A nanobody against a Carnobacterium glyoxalase family protein

A phenylalanine on a helix of the target is the most distinctive residue of this site, with a glutamate on the same helix and hydrophobic strand residues nearby. The target is a glyoxalase family protein from an unclassified Carnobacterium, and the binder is a 118-residue nanobody. All structures and binding outcomes here come from computational prediction rather than measurement.

Target sequence: MKNTINIGLYVENVEENASFWKQYLKAKEIERIELGNFVAITLEVSPYCHFQLLDIDFIREQSPEVADNKPSILIHTPIFAEIHDQLEKDHYYTGEYVYQGDFRTFNFKDNAGDYYAVREMN

Starting nanobody: QLQLVESGGGLVQAGGSLRLSCTASGSALIMGWFRQGPGKEREFVASIRVKSGTTYYADSVKGRFTISRDNAKNTLYLQMNSLKSEDTAVYYCAAFKFNPSGWLSLHWGKGTRVTVSS

Predicted structure:
């Protein structure tokens, strides 16, 4: 049995953040729950890794002690340069390449202003 | 762990009223009602944010259904007025609980049947 990791991301606009991940990371929406004005979207970002996007205002109301938690995520991907170029073209914050041995990394901010790192897959 | 127990379903004539109840064994972020009619997919009916009391309704039930909650009894209600044959369905209580470990858990009751006769 292979483990699956579900990472909670708390954002102001769940729909817009989901669109960001679909566009730049080719994430696939695999579940959507709507309950009035509450929306939760689950994205498959790799076969065993999901992002669960939740509205941060609901989290602040119910569980304020965790609402500001930001996971530190490094994404290994074969589409490294494509991500960098598309984000830069669309005017998202995109850091300079940093070499770590034989591979490159860069940081970026998503549309919610949260930092992520990308590593070239070799 | 979170248990939801519905009651109040039954047979009622069109134009009549019925009140559904759902007792929860613990706290939730949002509670609500869904329903599944014959040959149809489960659909949203109404929801209430537990702390604020803010409510939301599907267009098909606005003005006829009222969701409410008794915080002391940890009980969710759905008052259904002016019932129509298209309201015939199994009604499910739902609760979304946020776990402090950063994930959402969705809990469902077993459902209660509502049949509206003409």
């Amino acid at each position: 049995m292979k483990n699956t990791i579900n990472i909670g991301l708390y954002v102001e606009n769940v729909e817009e953040n989901a669109s960001f991940w679909k566009q730049y990371l080719k994430a696939k929406e695999i579940e959507r729950i709507e309950l009035g004005n509450f929306v939760a979207i689950t994205l498959e970002v790799s076969p065993y890794c999901h992002f669960q996007l939740l509205d941060i205002d609901f989290i602040r109301e119910q569980s304020p002690e965790v609402a500001d938690n930001k996971p530190s995520i490094l994404i290994h991907t074969p589409i490294f340069a494509e991500i960098h170029d598309q984000l830069e073209k669309d005017h998202y914050y995109t850091g300079e390449y940093v070499y770590q041995g034989d591979f490159r990394t860069f940081n970026f901010k998503d549309n919610a202003g949260d930092y992520y790192a990308v590593r070239e897959m070799n | 762990q979170l248990q939801l127990v519905e009651s109040g379903g039954g047979l009622v004539q069109a134009g009549g009223s019925l009140r559904l109840s759902c007792t929860a064994s613990g706290s939730a972020l949002i509670m609500g009602w869904f329903r599944q009619g014959p040959g149809k997919e489960r659909e949203f009916v109404a929801s209430i944010r537990v702390k604020s009391g803010t409510t939301y309704y599907a267009d098909s039930v606005k003005g006829r259904f009222t969701i409410s909650r008794d915080n002391a009894k940890n009980t969710l209600y759905l008052q259904m007025n002016s019932l129509k044959s298209e309201d015939t369905a199994v009604y499910y209580c739902a609760a979304f609980k946020f776990n402090p470990s950063g994930w959402l858990s969705l809990h469902w009751g077993k459902g209660t049947r509502v049949t509206v006769s003409s």

Numbering runs sequentially along each chain and follows no antibody scheme. At the start, the helical phenylalanine, target F58, meets binder L29, I30 and R49, while target L35 is surrounded by binder I30, F34, F44, S47 and F96. Every substitution is in the binder, and each variant is compared with the parent sequence, meaning the best design so far.

1. Y56F removes the hydroxyl from a tyrosine that rests on target loop residue G36. What happens to predicted binding is that it stays about where it was. F56 keeps that contact, and binder K51 now touches target Q62. The hydroxyl appears dispensable, but the starting design remains the parent sequence.

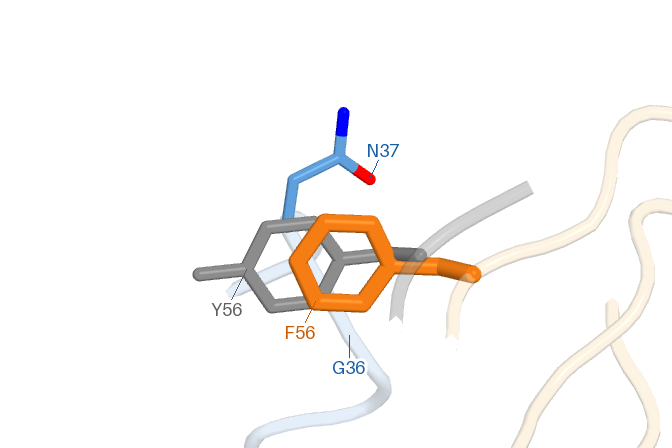
Y56F beside target G36 and N37, with the old side chain in gray, the new one in orange and target residues in blue. These views use one predicted model apiece and draw its polar contacts as dashes; a bond that most other predictions lack is treated as absent in the text.

2. K51L replaces a lysine that lies against target E61 and hydrogen-bonds to its backbone. Within the binder, this change does not appreciably alter predicted affinity. L51 gives up those contacts and leans on target Q62, which suggests that the hydrogen bond is either minor or offset by the new packing. The substitution is not kept.

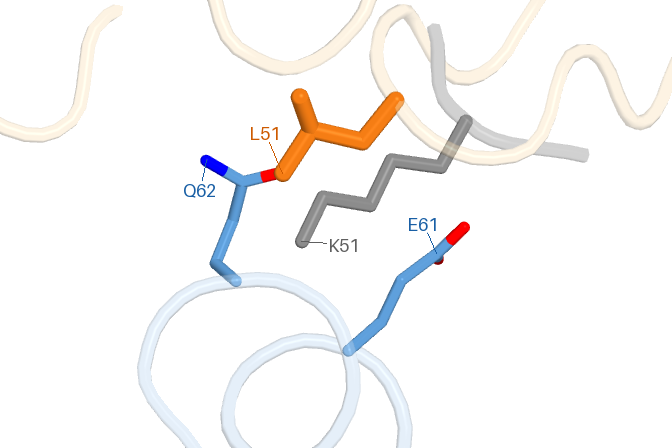
K51L with target E61 and Q62.

3. S47A takes the hydroxyl off a serine touching target L35. It leaves modelled binding essentially unchanged. A47 still meets L35, and binder L29 gains contact with target F38. A methyl group seems to serve as well as serine beside this leucine, and the parent sequence stands.

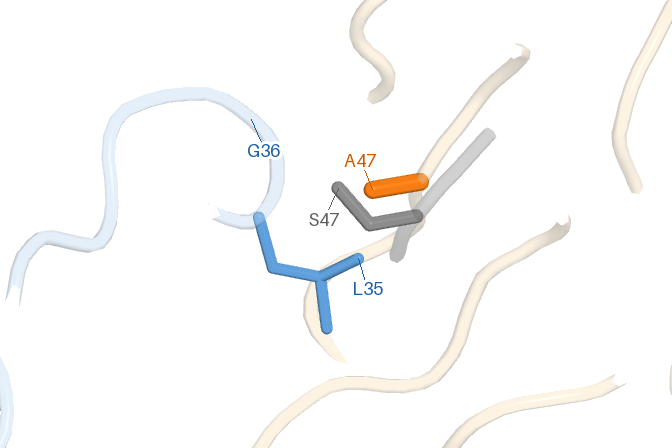
S47A near target L35 and G36.

4. G102M adds a long, flexible side chain to a glycine whose backbone hydrogen-bonds to target Y10. With it present, the binder's hold is predicted to stay much the same. M102 has no steady contact with the target, so the bond to Y10 may contribute little. Glycine stays.

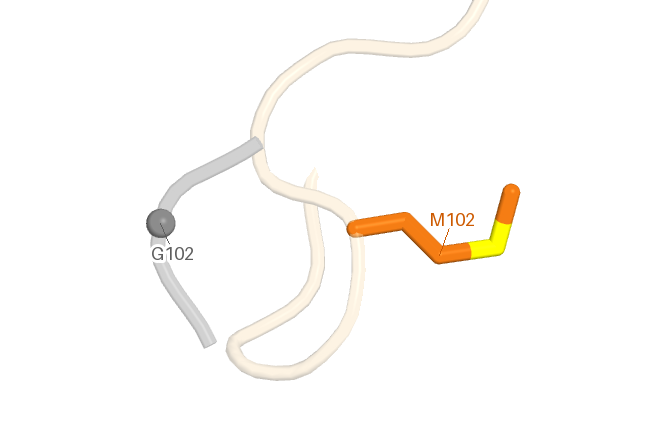
G102M, with the old binder laid onto the new pose and no target residue close enough to draw.

5. K51S shortens the lysine that contacts target E61 and bonds to its backbone. The modelled complex seems about as tightly bound. S51 makes its own hydrogen bond to E61, so neither length nor positive charge appears necessary here. The variant is set aside.

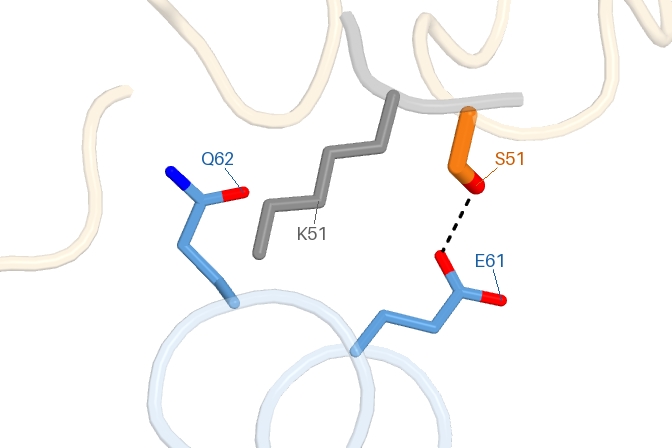
K51S alongside target E61 and Q62.

6. F96Y adds a hydroxyl to a ring seated against target I33 and L35. This is expected to leave affinity roughly intact. Y96 retains those contacts, reaches target F38 and hydrogen-bonds to the backbone of target E34. The new bond may only repay the cost of stripping water from the hydroxyl, and the substitution is not adopted.

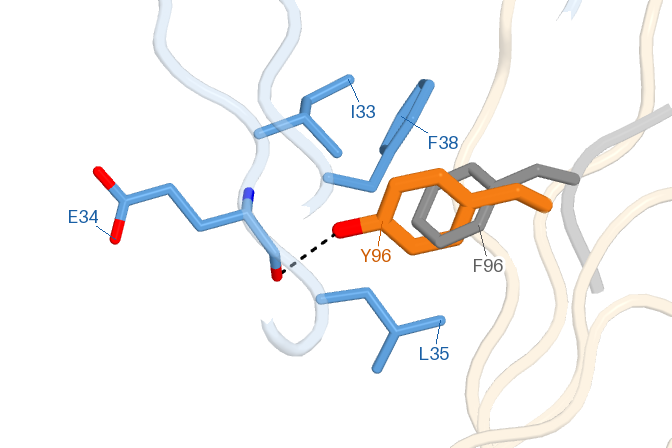
F96Y among target I33, E34, L35 and F38.

7. G102W puts a bulky indole on the glycine that bonds through its backbone to target Y10. Predicted binding more or less stays put. Like methionine, W102 finds no lasting partner on the target, so its extra surface presumably goes unused. The parent sequence is unchanged.

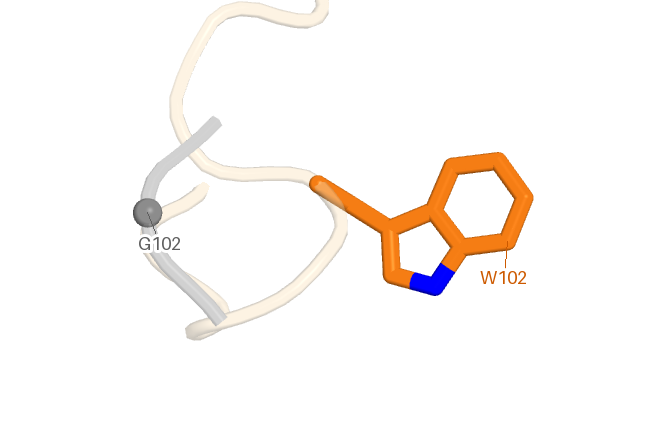
G102W, with the old binder overlaid on the new pose and no target residue within drawing range.

8. R49K exchanges an arginine that lies on target F58 and forms a salt bridge with target E61. The change makes little difference to computed affinity. K49 preserves both interactions, probably because it also offers a hydrocarbon stem with a positive tip. Arginine is retained.

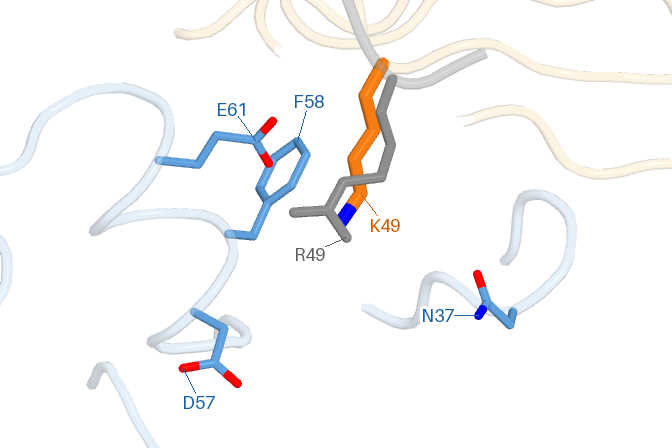
R49K with target N37, D57, F58 and E61.

9. A28Q lengthens an alanine that has no consistent contact with the target. It leaves predicted binding about the same. Q28 also fails to settle against the target, so its amide apparently has nothing there to bond with. It is not carried forward.

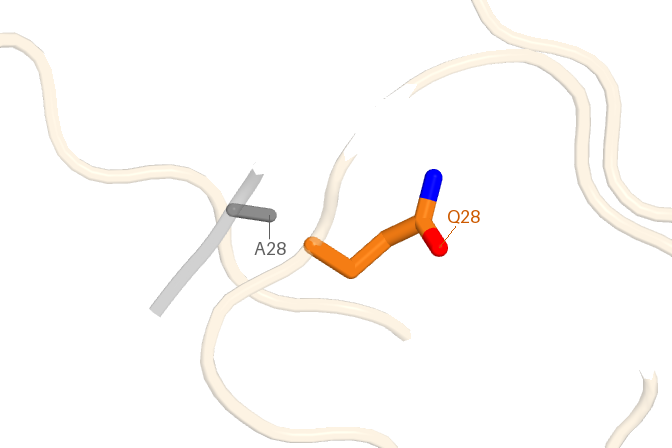
A28Q, with no target residue near enough to show.

10. Y56N trades the aromatic ring on target G36 for a small amide. With asparagine in place, the binder's grip is expected to hold about steady. N56 still touches G36, suggesting that contact with this glycine needs no ring. The parent sequence keeps its tyrosine.

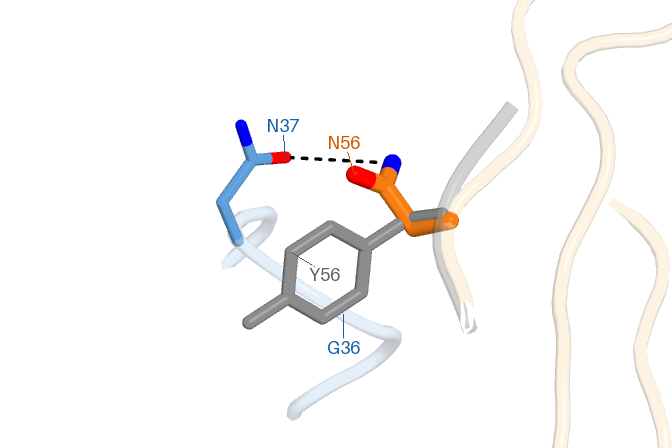
Y56N beside target G36 and N37.

11. K51N puts a neutral amide in place of the lysine that touches target E61 and bonds to its backbone. The predicted complex seems about as tightly bound as before. N51 stays against E61 without the hydrogen bond, further evidence that this bond is optional. Lysine remains.

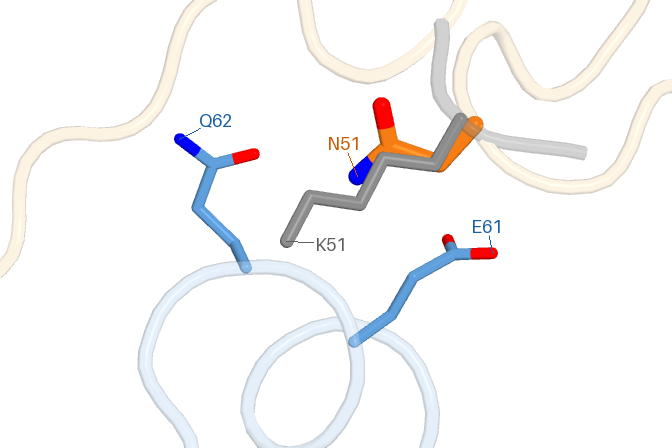
K51N near target E61 and Q62.

12. Y56L swaps the tyrosine over target G36 for a branched aliphatic residue. Affinity is expected to remain largely intact. L56 touches both G36 and its neighbor N37, but this target loop seems indifferent among the side chains tried against it. The variant is not kept.

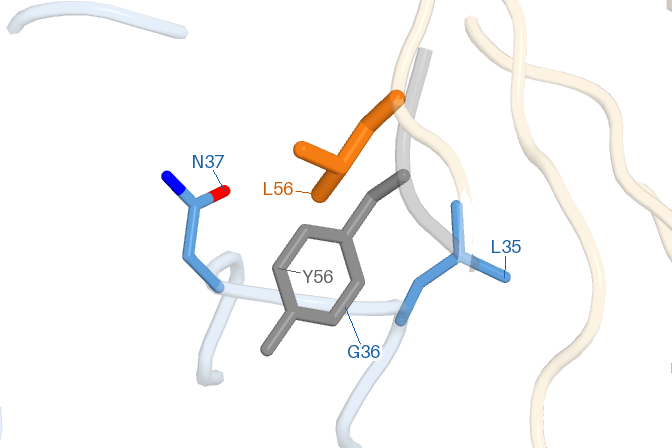
Y56L with target L35, G36 and N37.

13. S52Y enlarges a serine that only grazes target E61. What the prediction shows is that binding hardly moves. Y52 makes fuller contact with E61, although covering a charged, water-loving side chain with a ring probably earns little. Serine stays in the parent sequence.

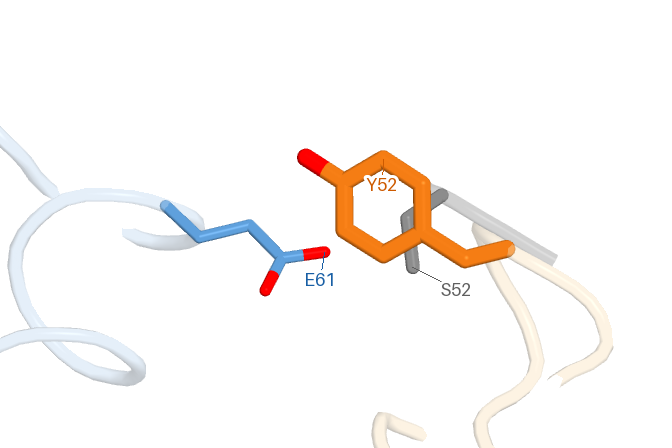
S52Y next to target E61.

14. F98H alters a phenylalanine nestled among target Y10, L54, I59, S63 and V66. The change has little effect on the binder's predicted affinity. H98 keeps the contact with I59 and hydrogen-bonds to Y10 and S63, so polar bonds may compensate for the lost hydrophobic packing. Phenylalanine is retained.

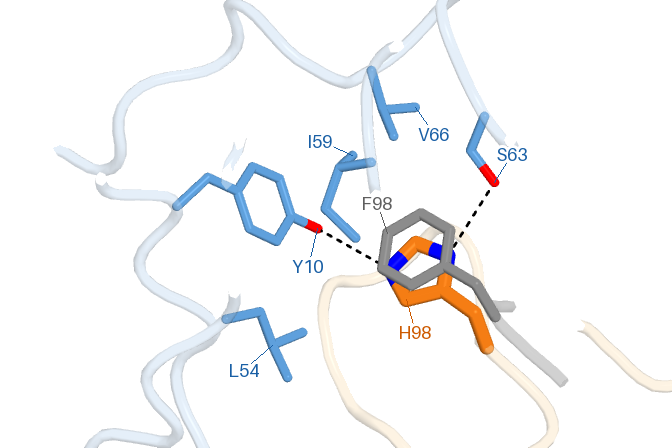
F98H among target Y10, L54, I59, S63 and V66.

15. R49Y replaces the arginine that covers target F58 and pairs with the charge of target E61. It leaves computed binding nearly unchanged. Y49 stays on F58 without the salt bridge, while binder K51 picks up target Q62. Arginine, lysine and tyrosine all touch F58, which may matter more than charge. The parent sequence stands.

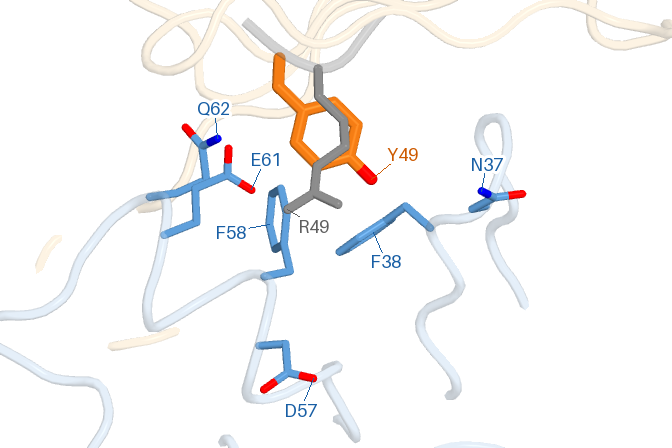
R49Y with target residues including F38, F58, E61 and Q62.

16. A28T introduces a branched, polar side chain at an alanine with no steady target partner. Provided threonine is present, the binder's hold should, by prediction, remain similar. T28 makes no steady contact either, consistent with a position outside the interface. Alanine stays.

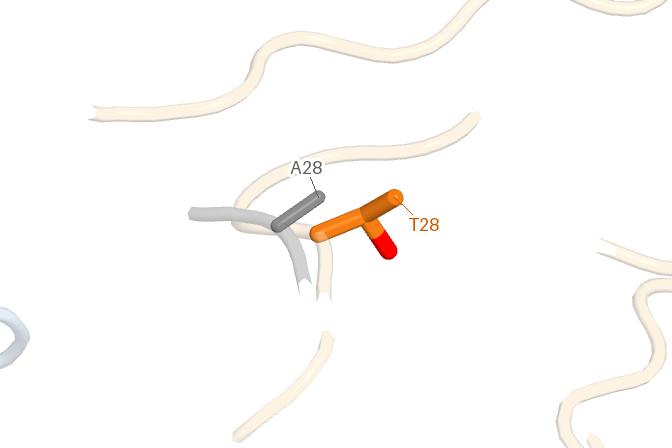
A28T, with no target residue close enough to draw.

17. F96L replaces the ring lying against target I33 and L35 with a smaller aliphatic group. The modelled complex seems far more tightly bound, and this variant becomes the parent sequence. L96 sits against target F38 instead, and binder S47 loses its contact with target L35. Leucine may let the surfaces fit together better than either phenylalanine or tyrosine does, though the contacts alone do not explain so large a gain.

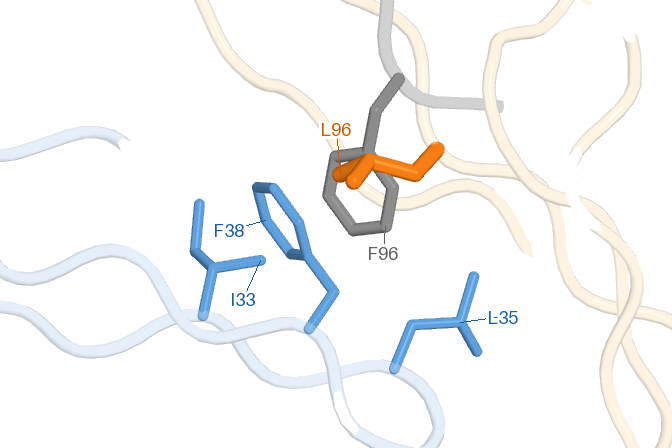
F96L with target I33, L35 and F38.

18. G102L, made on the parent sequence carrying F96L, replaces a glycine that now just brushes target Q52. It is expected to lower affinity, and glycine is kept. L102 has no steady target contact, but neither did methionine or tryptophan, so contacts do not explain the loss. Those variants were made before F96L, and the position may have become less tolerant of a side chain since then.

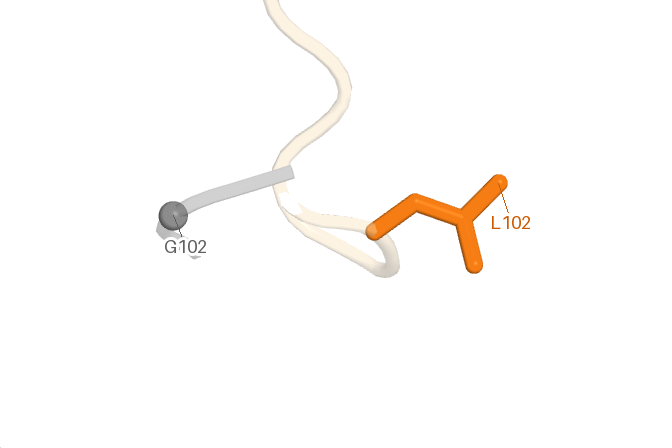
G102L, with the old binder laid onto the new pose and no target residue near enough to show.

19. L29A, also made on the parent sequence carrying F96L, trims a leucine that rests on target F58 and Q62. It greatly strengthens predicted binding and is carried forward. A29 keeps both contacts, and binder F98 now reaches target Q62. A plausible reading is that the smaller side chain lets the target helix settle more snugly against the binder's loops.

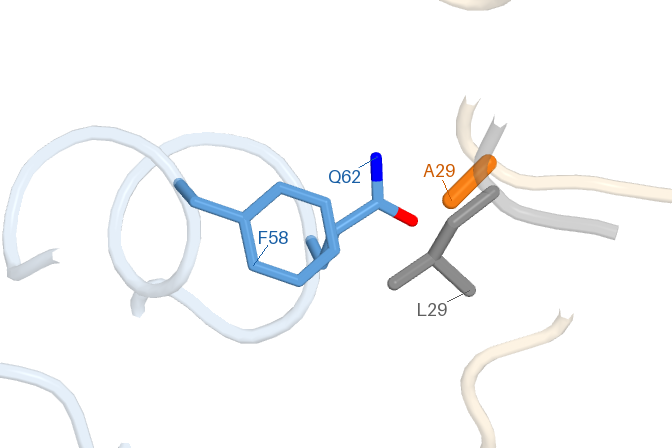
L29A beside target F58 and Q62.

The best design overall is L29A+F96L. It is predicted to bind far better than the starting nanobody, and its interface is modelled with confidence.

Final sequence: QLQLVESGGGLVQAGGSLRLSCTASGSAAIMGWFRQGPGKEREFVASIRVKSGTTYYADSVKGRFTISRDNAKNTLYLQMNSLKSEDTAVYYCAALKFNPSGWLSLHWGKGTRVTVSS

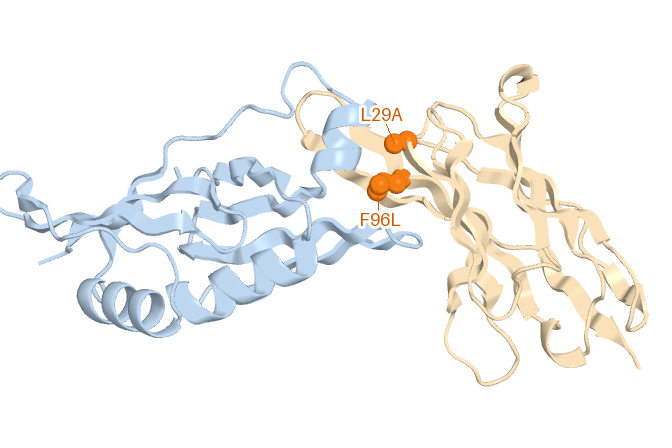
The whole final complex, with the target in pale blue, the binder in pale orange and the side chains changed by L29A+F96L as orange spheres.

What the predictions favor against this target is well-fitted hydrophobic packing across its strands and helix. On the strands, target I33, L35 and F38 are covered by binder I30, F34, L96, L104 and L106, with L104 also reaching target L54. On the helix, target F58 is met by binder A29, I30, R49 and F98. The clearest preferences are for leucine over an aromatic ring at binder position 96 and alanine over leucine at 29, the latter tested only with L96 present. Binder I30, F34, L104 and L106 are never varied, so their importance is inferred from contacts alone.

Elsewhere the predictions are more permissive, at least in the starting background. Binder position 49 accepts long or aromatic side chains that reach target F58, and position 98 accepts histidine as well as phenylalanine. Binder positions 51 and 52 near target E61, and 56 against target G36, tolerate every substitution tried. The predictions argue against bulk at binder positions 29 and 96 and against leucine at 102 alongside L96, and they give no reason to expect that an added hydrogen bond or contact will by itself improve binding.